Student: The target is a blue (type 1) copper domain-containing protein from Actinomycetota.

Target sequence: MRFLRPVTATVFAASLVALSSCGGSSSSTPDYTIPADAGLVVKAIPSIRWDANEYTAAAGDIKVFLANDDSVKHILVIRQGDKVVGDLELTVTKRGTVDEGTINLEVGEYSVYCIIPGHGNMNSTLTVS

Starting nanobody sequence, numbered sequentially like the target: EVQLVESGGGLVQPGGSLTLSCAASGFTFSDNSYAWYRQAPGKKRELVAGVYLGSDPDYMDSVKGRFTISRDNAKNSVYLQMNSLRAEDTAVYYCAAAVFRGKYPSYQYWGQGTLVTVSS

Co-folded model of the target and the binder:
């Protein structure tokens, strides 16, 4: 962004924050935006891991955002103890894909778990308070 | 006791076919997801194909069009039909299950593997 302005007046090109010129191919980085209202953000990362061992969220209706920075499919569910709870099931199929949904959780201890066969180590704690 | 028992491996010439079977017991079969993995000597275990509830099967790129995963709920079995076999398909093939529905605890299970050798 260039700020070369002789001032006769203030510059207001808010359009610039829109950086990101479109147009042509550029270096590949995942191109997703994390919603400001997400109460839980999870990324799948190489190789077959969640991006944290421990997550936290506020009790009630929680917007969960899942992004895939890994190269394989992942399916996120929430468990309490050894049981899947709620109806949340988020699917991300390949690098750069995202999914989101809402789950209502009471205060307690849960886990963020992947149900793809073979991904059982993707099992992070979730403390809801 | 949950068990996954693979069978159908063996020696086959390039271009040949094999059908792998995975017999499952000890849980309700129909409500879960299954996959075939393989591991060649000196390589990491890799997903070959997966079959899920509510979504299309997955295949790794190098097997698309040659391999087909399927399930038979009446026989509590998962199959991998392997056609047009190549030397690079030589590996131990493992069945995996993700149990996540019903009254059973949510677990991941692995079979013991069946060897596929593709060689002239």
């Amino acid at each position: 962004m260039r700020f070369l302005r002789p001032v006769t007046a203030t510059v207001f090109a808010a359009s610039l924050v829109a950086l990101s010129s479109c147009g042509g191919s550029s270096s590949s980085t995942p191109d997703y935006t994390i919603p400001a209202d997400a109460g839980l953000v999870v990324k799948a990362i190489p190789s077959i891991r969640w991006d944290a061992n421990e997550y936290t969220a506020a009790a009630g209706d929680i917007k969960v955002f899942l992004a895939n920075d890994d190269s394989v499919k992942h399916i996120l569910v929430i468990r309490q103890g050894d049981k899947v709870v709620g109806d949340l099931e988020l699917t991300v199929t390949k690098r750069g894909t995202v999914d989101e949904g809402t789950i209502n959780l009471e205060v307690g201890e849960y886990s963020v778990y992947c149900i793809i066969p073979g991904h059982g180590n993707m099992n992070s704690t979730l403390t809801v308070s | 006791e949950v068990q996954l028992v693979e069978s159908g491996g063996g020696l086959v010439q390039p271009g040949g076919s094999l059908t792998l079977s995975c017999a499952a017991s000890g849980f309700t079969f129909s409500d879960n997801s299954y996959a075939w993995y393989r591991q060649a000597p000196g390589k990491k275990r890799e997903l070959v194909a997966g079959v899920y509830l509510g979504s299309d099967p997955d295949y790794m790129d190098s097997v698309k069009g040659r391999f087909t995963i399927s399930r038979d709920n009446a026989k509590n079995s998962v199959y991998l039909q392997m056609n047009s076999l190549r030397a690079e398909d030589t590996a131990v093939y493992y069945c995996a299950a993700a149990v996540f529905r019903g009254k059973y605890p949510s677990y991941q299970y692995w079979g013991q593997g069946t060897l596929v050798t593709v060689s002239s």

Tutor: All structures here are modelled, so every effect on binding is a prediction rather than a measurement.

Student: The binder mutations L53R, D56P and A98I would impair recognition of the target. True?

Tutor: True, predicted recognition is greatly impaired. In the starting design, our incumbent, CDR3's Ala98 rests against target Ile115 and Pro117, while CDR2's Leu53 and Asp56 contribute little contact. The mutant cannot be placed reliably, so the contacts identify no culprit.

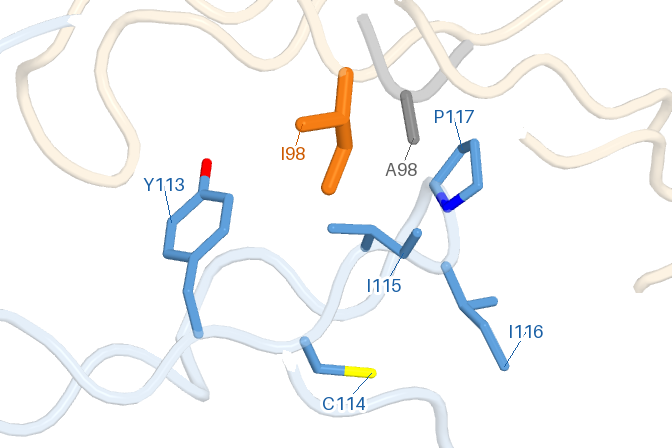
A98I near target Ile115 and Pro117, with the old side chain gray, the new one orange and target residues blue. Only one of the repeated predictions is pictured each time, with dashes for its possible hydrogen bonds; only those that persist from model to model count as bonds in the text.

Student: What happens to binding with S33D, Y52H and S106D?

Tutor: It probably deteriorates sharply, and no dependable pose emerges. Binder Ser33 and Tyr52 originally lie against target Pro117, and binder Ser106 bonds through its backbone to target Arg79 and Asp82. New negative charges may suit neither the nonpolar proline nor the acidic Asp82.

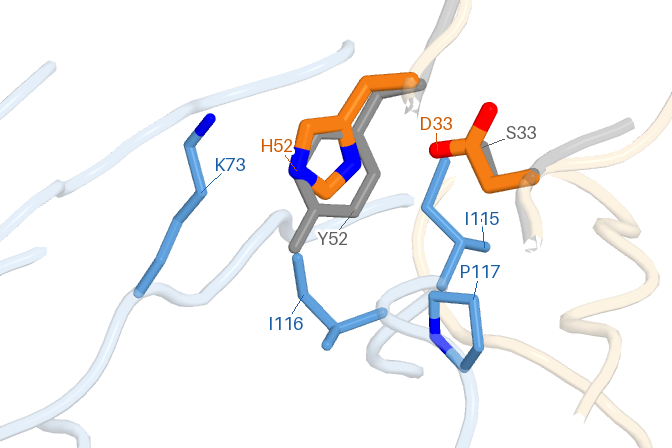
Y52H and S33D overlaid on the earlier pose, near target Lys73 and Pro117.

Student: Do D58L and F100W impair binding?

Tutor: Yes, severely, by prediction. Leucine cannot keep the salt bridge from CDR2's Asp58 to target Lys73, and tryptophan may be too large where CDR3's Phe100 meets target Ile115. Where this mutant would sit is uncertain.

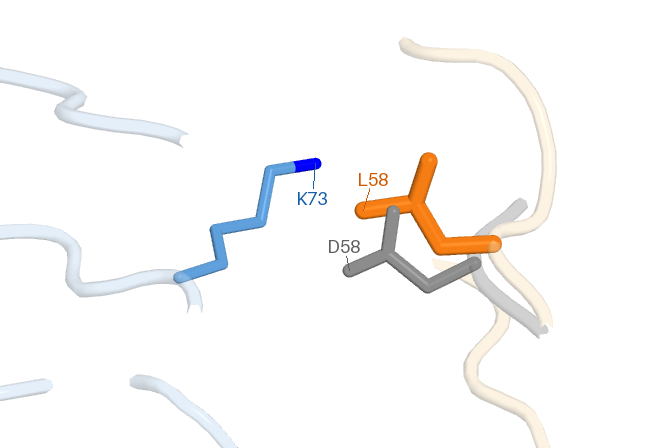
D58L overlaid on the earlier pose, beside target Lys73.

Student: Is binding increased, decreased or unchanged by R101K, Y104F and S106I?

Tutor: Decreased in the prediction, with no trustworthy pose. In the incumbent's CDR3, Arg101 pairs with target Glu89 and Tyr104 grazes target Lys83. Lysine keeps the charge but has less reach, and a branched isoleucine might disturb binder Ser106's backbone bonds.

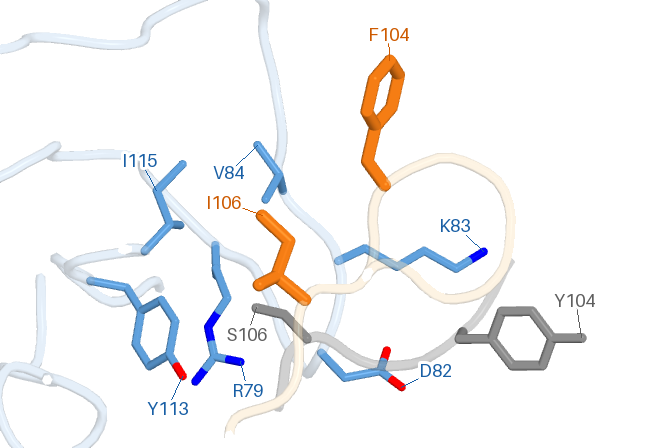
S106I and Y104F near target Arg79, Asp82 and Lys83.

Student: A98I with F100Y would impair recognition. True?

Tutor: True, computed recognition falls steeply. Both original side chains lean on target Ile115. Extra bulk and a hydroxyl could unsettle that nonpolar contact, though there is no reliable complex to confirm it.

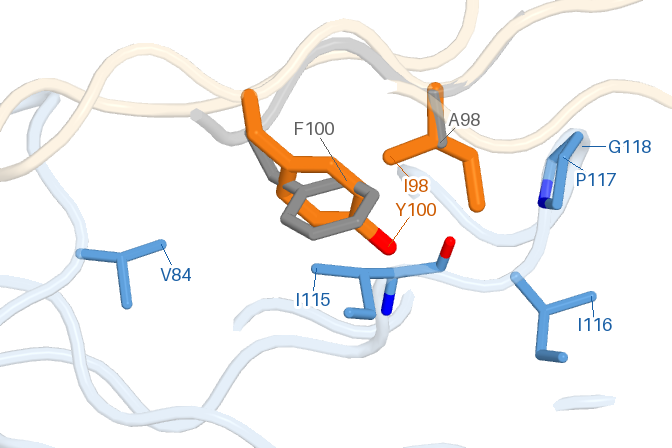
F100Y and A98I overlaid on the earlier pose, near target Ile115 and Pro117.

Student: What happens when the binder carries A35S, D58R and Y104L?

Tutor: Binding probably deteriorates greatly, and the placement becomes uncertain. Binder Ala35, which touches target Pro117, turns polar. Arginine at binder position 58 replaces a salt bridge to target Lys73 with a like charge, which may repel it.

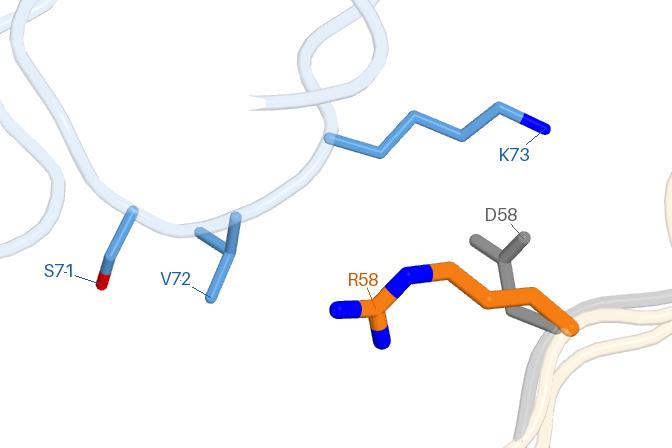
D58R overlaid on the earlier pose, near target Val72 and Lys73.

Student: Do K103Y, P105Y and Y107T impair binding?

Tutor: Yes, predicted binding is impaired. Binder Lys103 bonds through its backbone to target Lys83, while binder Pro105 and, faintly, Tyr107 meet target Asp82. The mutations may reshape CDR3, but no convincing pose shows how.

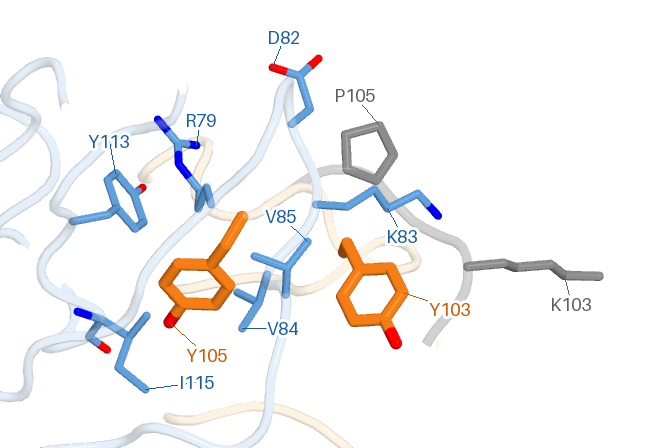
P105Y and K103Y overlaid on the earlier pose, near target Asp82 and Lys83.

Student: Classify binding with S33N and L53R as increased, decreased or unchanged.

Tutor: Greatly increased in the prediction, making this design the incumbent. In CDR1, Asn33 keeps serine's contact with target Pro117, and its longer amide adds a hydrogen bond to the backbone of target Ile115. In CDR2, Arg53 forms a salt bridge with target Glu89, where leucine had no lasting partner.

Binder Asp56, Tyr107 and Gln108 also gain hydrogen bonds to target Lys73, Asp82 and Tyr113, respectively. Both mutations add contacts, so neither takes sole credit.

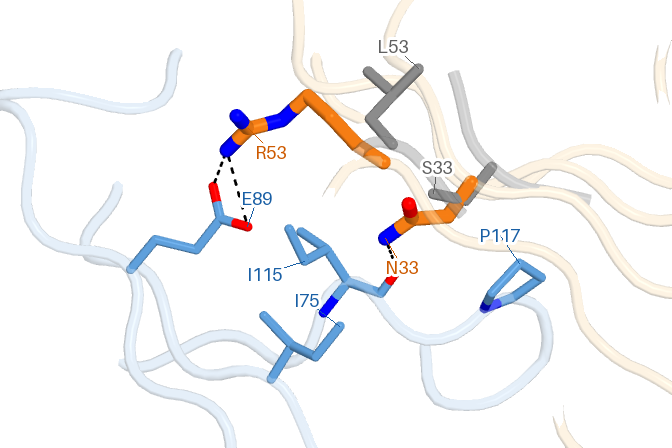
S33N and L53R near target Glu89, Ile115 and Pro117.

Student: Adding D56E, Y104S and Q108A would impair recognition. True?

Tutor: True, a large loss is expected, with no settled pose. Binder Gln108 hydrogen-bonds to target Tyr113 and the backbone of target Cys114 and Gly118. Alanine has no amide to offer, a plausible cause, although the other mutations may contribute.

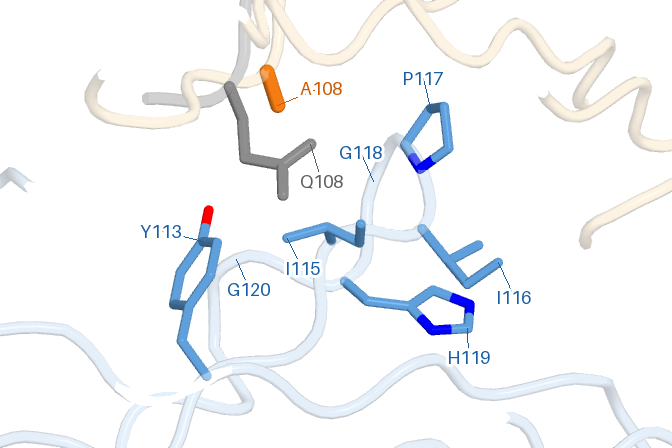
Q108A near target Tyr113, Gly118 and Gly120.

Student: How does binding respond to D56P and P105I?

Tutor: It probably deteriorates badly. Binder Pro56 loses aspartate's backbone bond to target Lys73, and binder Ile105 only skims target Asp82, where proline sat snugly. Binder Lys103 and Ser106 lose backbone bonds too, which new contacts from binder Ala96 and Tyr104 apparently cannot offset.

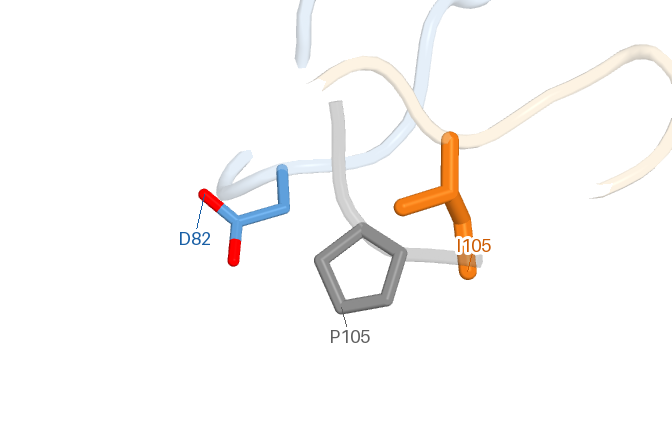
P105I beside target Asp82.

Student: Does D56P paired with A98I impair binding?

Tutor: Yes, modelled binding is much weaker. Both positions keep their contacts, but binder Gln108 loses its bonds to target Tyr113 and Cys114 and settles against target Gly118. The damage may therefore be indirect.

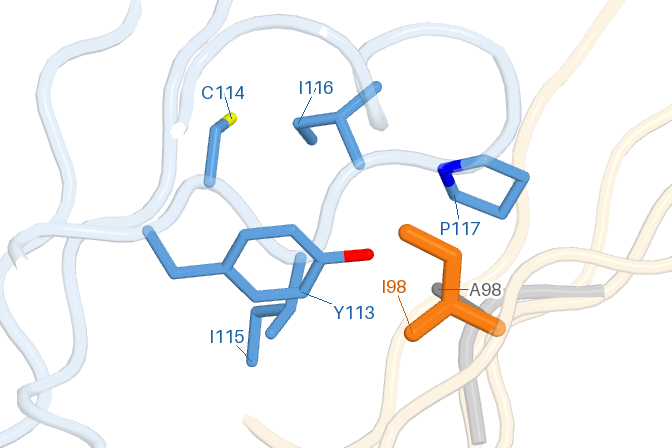
A98I near target Tyr113, Ile115 and Pro117.

Student: How would you classify binding with N33S and F100Y?

Tutor: Strongly decreased, by prediction. Back at serine, binder position 33 loses its bond to target Ile115, and binder Tyr100 hardly reaches that residue. The binder shifts, and its Arg53 parts from target Glu89. This suggests that the contacts around Ile115 help hold the pose.

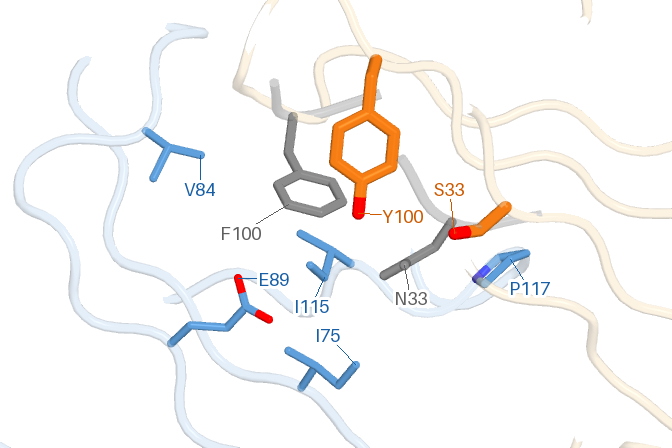
N33S and F100Y near target Ile115 and Pro117.

Student: A96L, G102Q and Y104D would impair recognition. True?

Tutor: True, predicted recognition suffers heavily. Binder Leu96 meets target Pro117 more fully than alanine does, but the pose moves. Binder Gln102 merely brushes target Asp82, binder Asp104 has no stable partner, and CDR3 loses backbone bonds to target Lys83 and Arg79. A closer local fit can accompany a poorer interface.

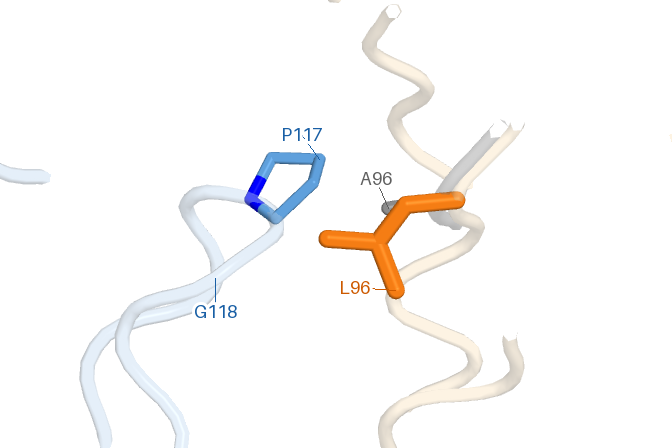
A96L near target Pro117 and Gly118.

Student: What happens to binding with A35F and P105N?

Tutor: It probably drops sharply, with no credible placement. Binder Ala35 already touches target Pro117, so a phenyl ring may not fit. Replacing binder Pro105, beside target Asp82, could also loosen CDR3.

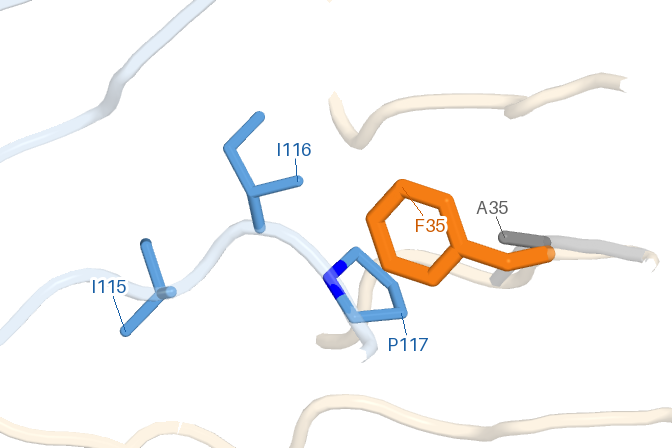
A35F overlaid on the earlier pose, near target Ile116 and Pro117.

Student: Do G54K, A98I and P105I impair binding?

Tutor: No, they improve predicted binding, and this design becomes the incumbent. Where glycine had no regular contact, binder Lys54 lies along target Glu89 and forms a salt bridge, joining binder Arg53. Binder Ile105 reaches target Arg79, Val84 and Tyr113 and bonds backbone to backbone with target Asp82. Binder Ile98 keeps target Pro117 but gives up Ile115.

The added charge pairing and nonpolar packing may outweigh CDR3's lost bonds to target Lys83 and Arg79. A98I and P105I both appear in earlier losing designs, so their effect seems to depend on the accompanying mutations.

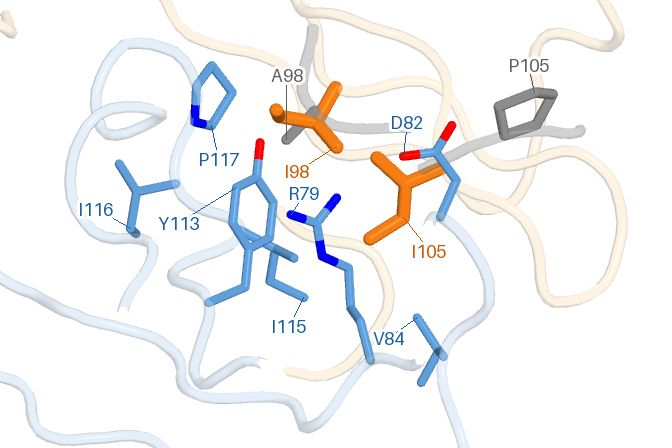
P105I and A98I near target Arg79, Val84, Tyr113 and Pro117.

Student: Is binding increased, decreased or unchanged on adding A97L and Y104H?

Tutor: Greatly decreased in the model, leaving the pose unresolved. Binder Tyr104 now rests on target Asp82 and Lys83, and the smaller histidine may not cover them. Binder Ala97 scarcely meets target Pro117, so its contacts explain little.

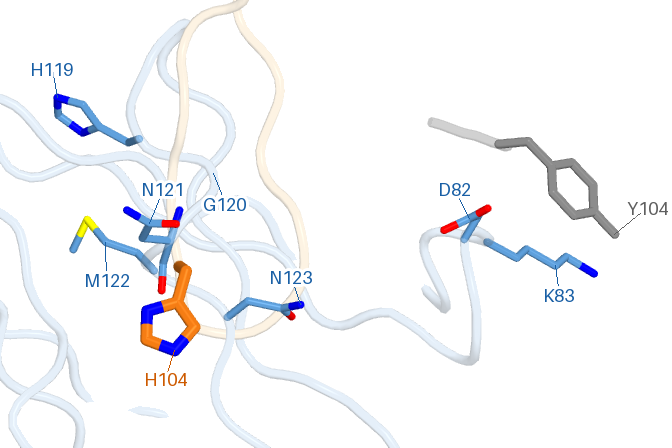
Y104H overlaid on the earlier pose, with target Asp82, Lys83 and Asn121.

Student: A97F with Y104E would impair recognition. True?

Tutor: True, the expected loss is large, again without a reliable pose. Glutamate puts a negative charge where the binder's ring meets target Asp82. Both this design and the previous one also enlarge binder Ala97, which might distort the base of CDR3.

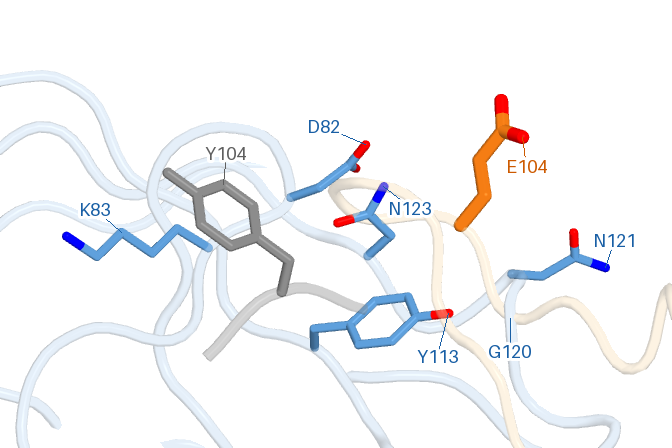
Y104E overlaid on the earlier pose, with target Asp82, Lys83 and Tyr113.

Student: What happens with R53Y, S55Q and D56K?

Tutor: Binding probably deteriorates greatly. Binder Gln55 keeps serine's bond to target Lys73 and adds others to target Glu89 and Thr91, while binder Lys56 retains its backbone bond. However, binder Tyr53 finds no steady partner, and positions 53 and 54 both lose their salt bridges to target Glu89. The new hydrogen bonds seem a poor substitute.

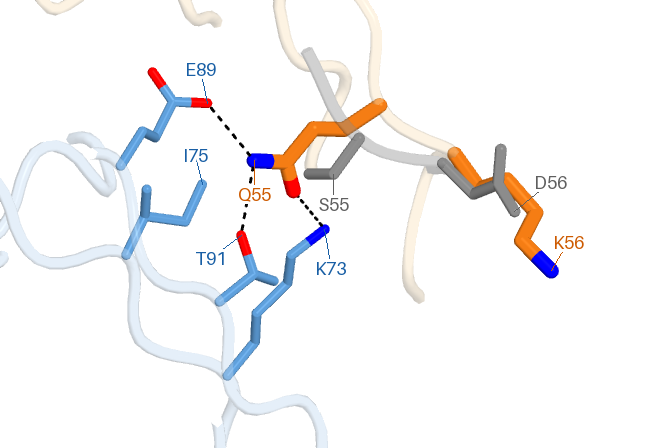
S55Q and D56K near target Lys73, Glu89 and Thr91.

Student: Which design is best overall?

Tutor: The one carrying S33N, L53R, G54K, A98I and P105I. It has a confidently modelled interface and is predicted to bind far better than the start.

Its sequence: EVQLVESGGGLVQPGGSLTLSCAASGFTFSDNNYAWYRQAPGKKRELVAGVYRKSDPDYMDSVKGRFTISRDNAKNSVYLQMNSLRAEDTAVYYCAAIVFRGKYISYQYWGQGTLVTVSS

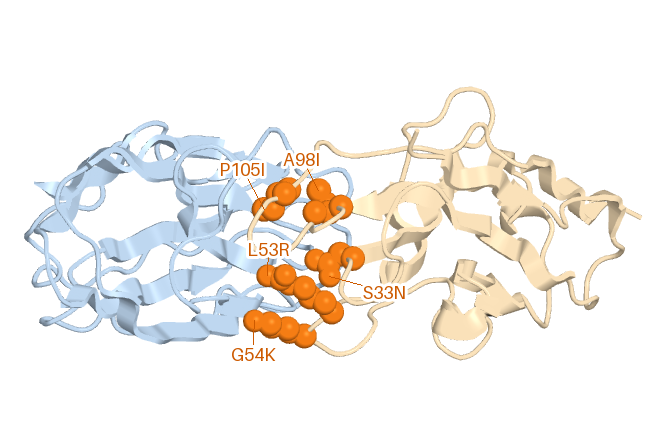
The whole final complex, with the target pale blue, the binder pale orange and side chains that differ from the start as orange spheres.

Student: What does this target want from a binder?

Tutor: The predictions favor a close, largely nonpolar fit around target Ile115 to Gly118, supplied by binder Ala35, Tyr37, Tyr52, Ile98, Phe100 and Trp110. Binder Asn33, Tyr37 and Gln108 add hydrogen bonds to the backbone of that stretch.

In CDR2, they favor positive side chains at 53 and 54 facing target Glu89, with binder Ser55, Asp56 and Asp58 around target Lys73. In CDR3, they favor Lys103 pairing with target Asp87, Tyr104 lying on target Asp82 and Lys83, and a hydrophobic Ile105 against target Val84 and Tyr113.

They disfavor designs that give up the salt bridges to target Glu89, remove the binder's amides at 33 or 108, enlarge its residues 35, 96, 97 or 100, or replace its Asp56, Asp58 or Tyr104. Because the mutations always come in groups, each of these preferences is an inference about a combination.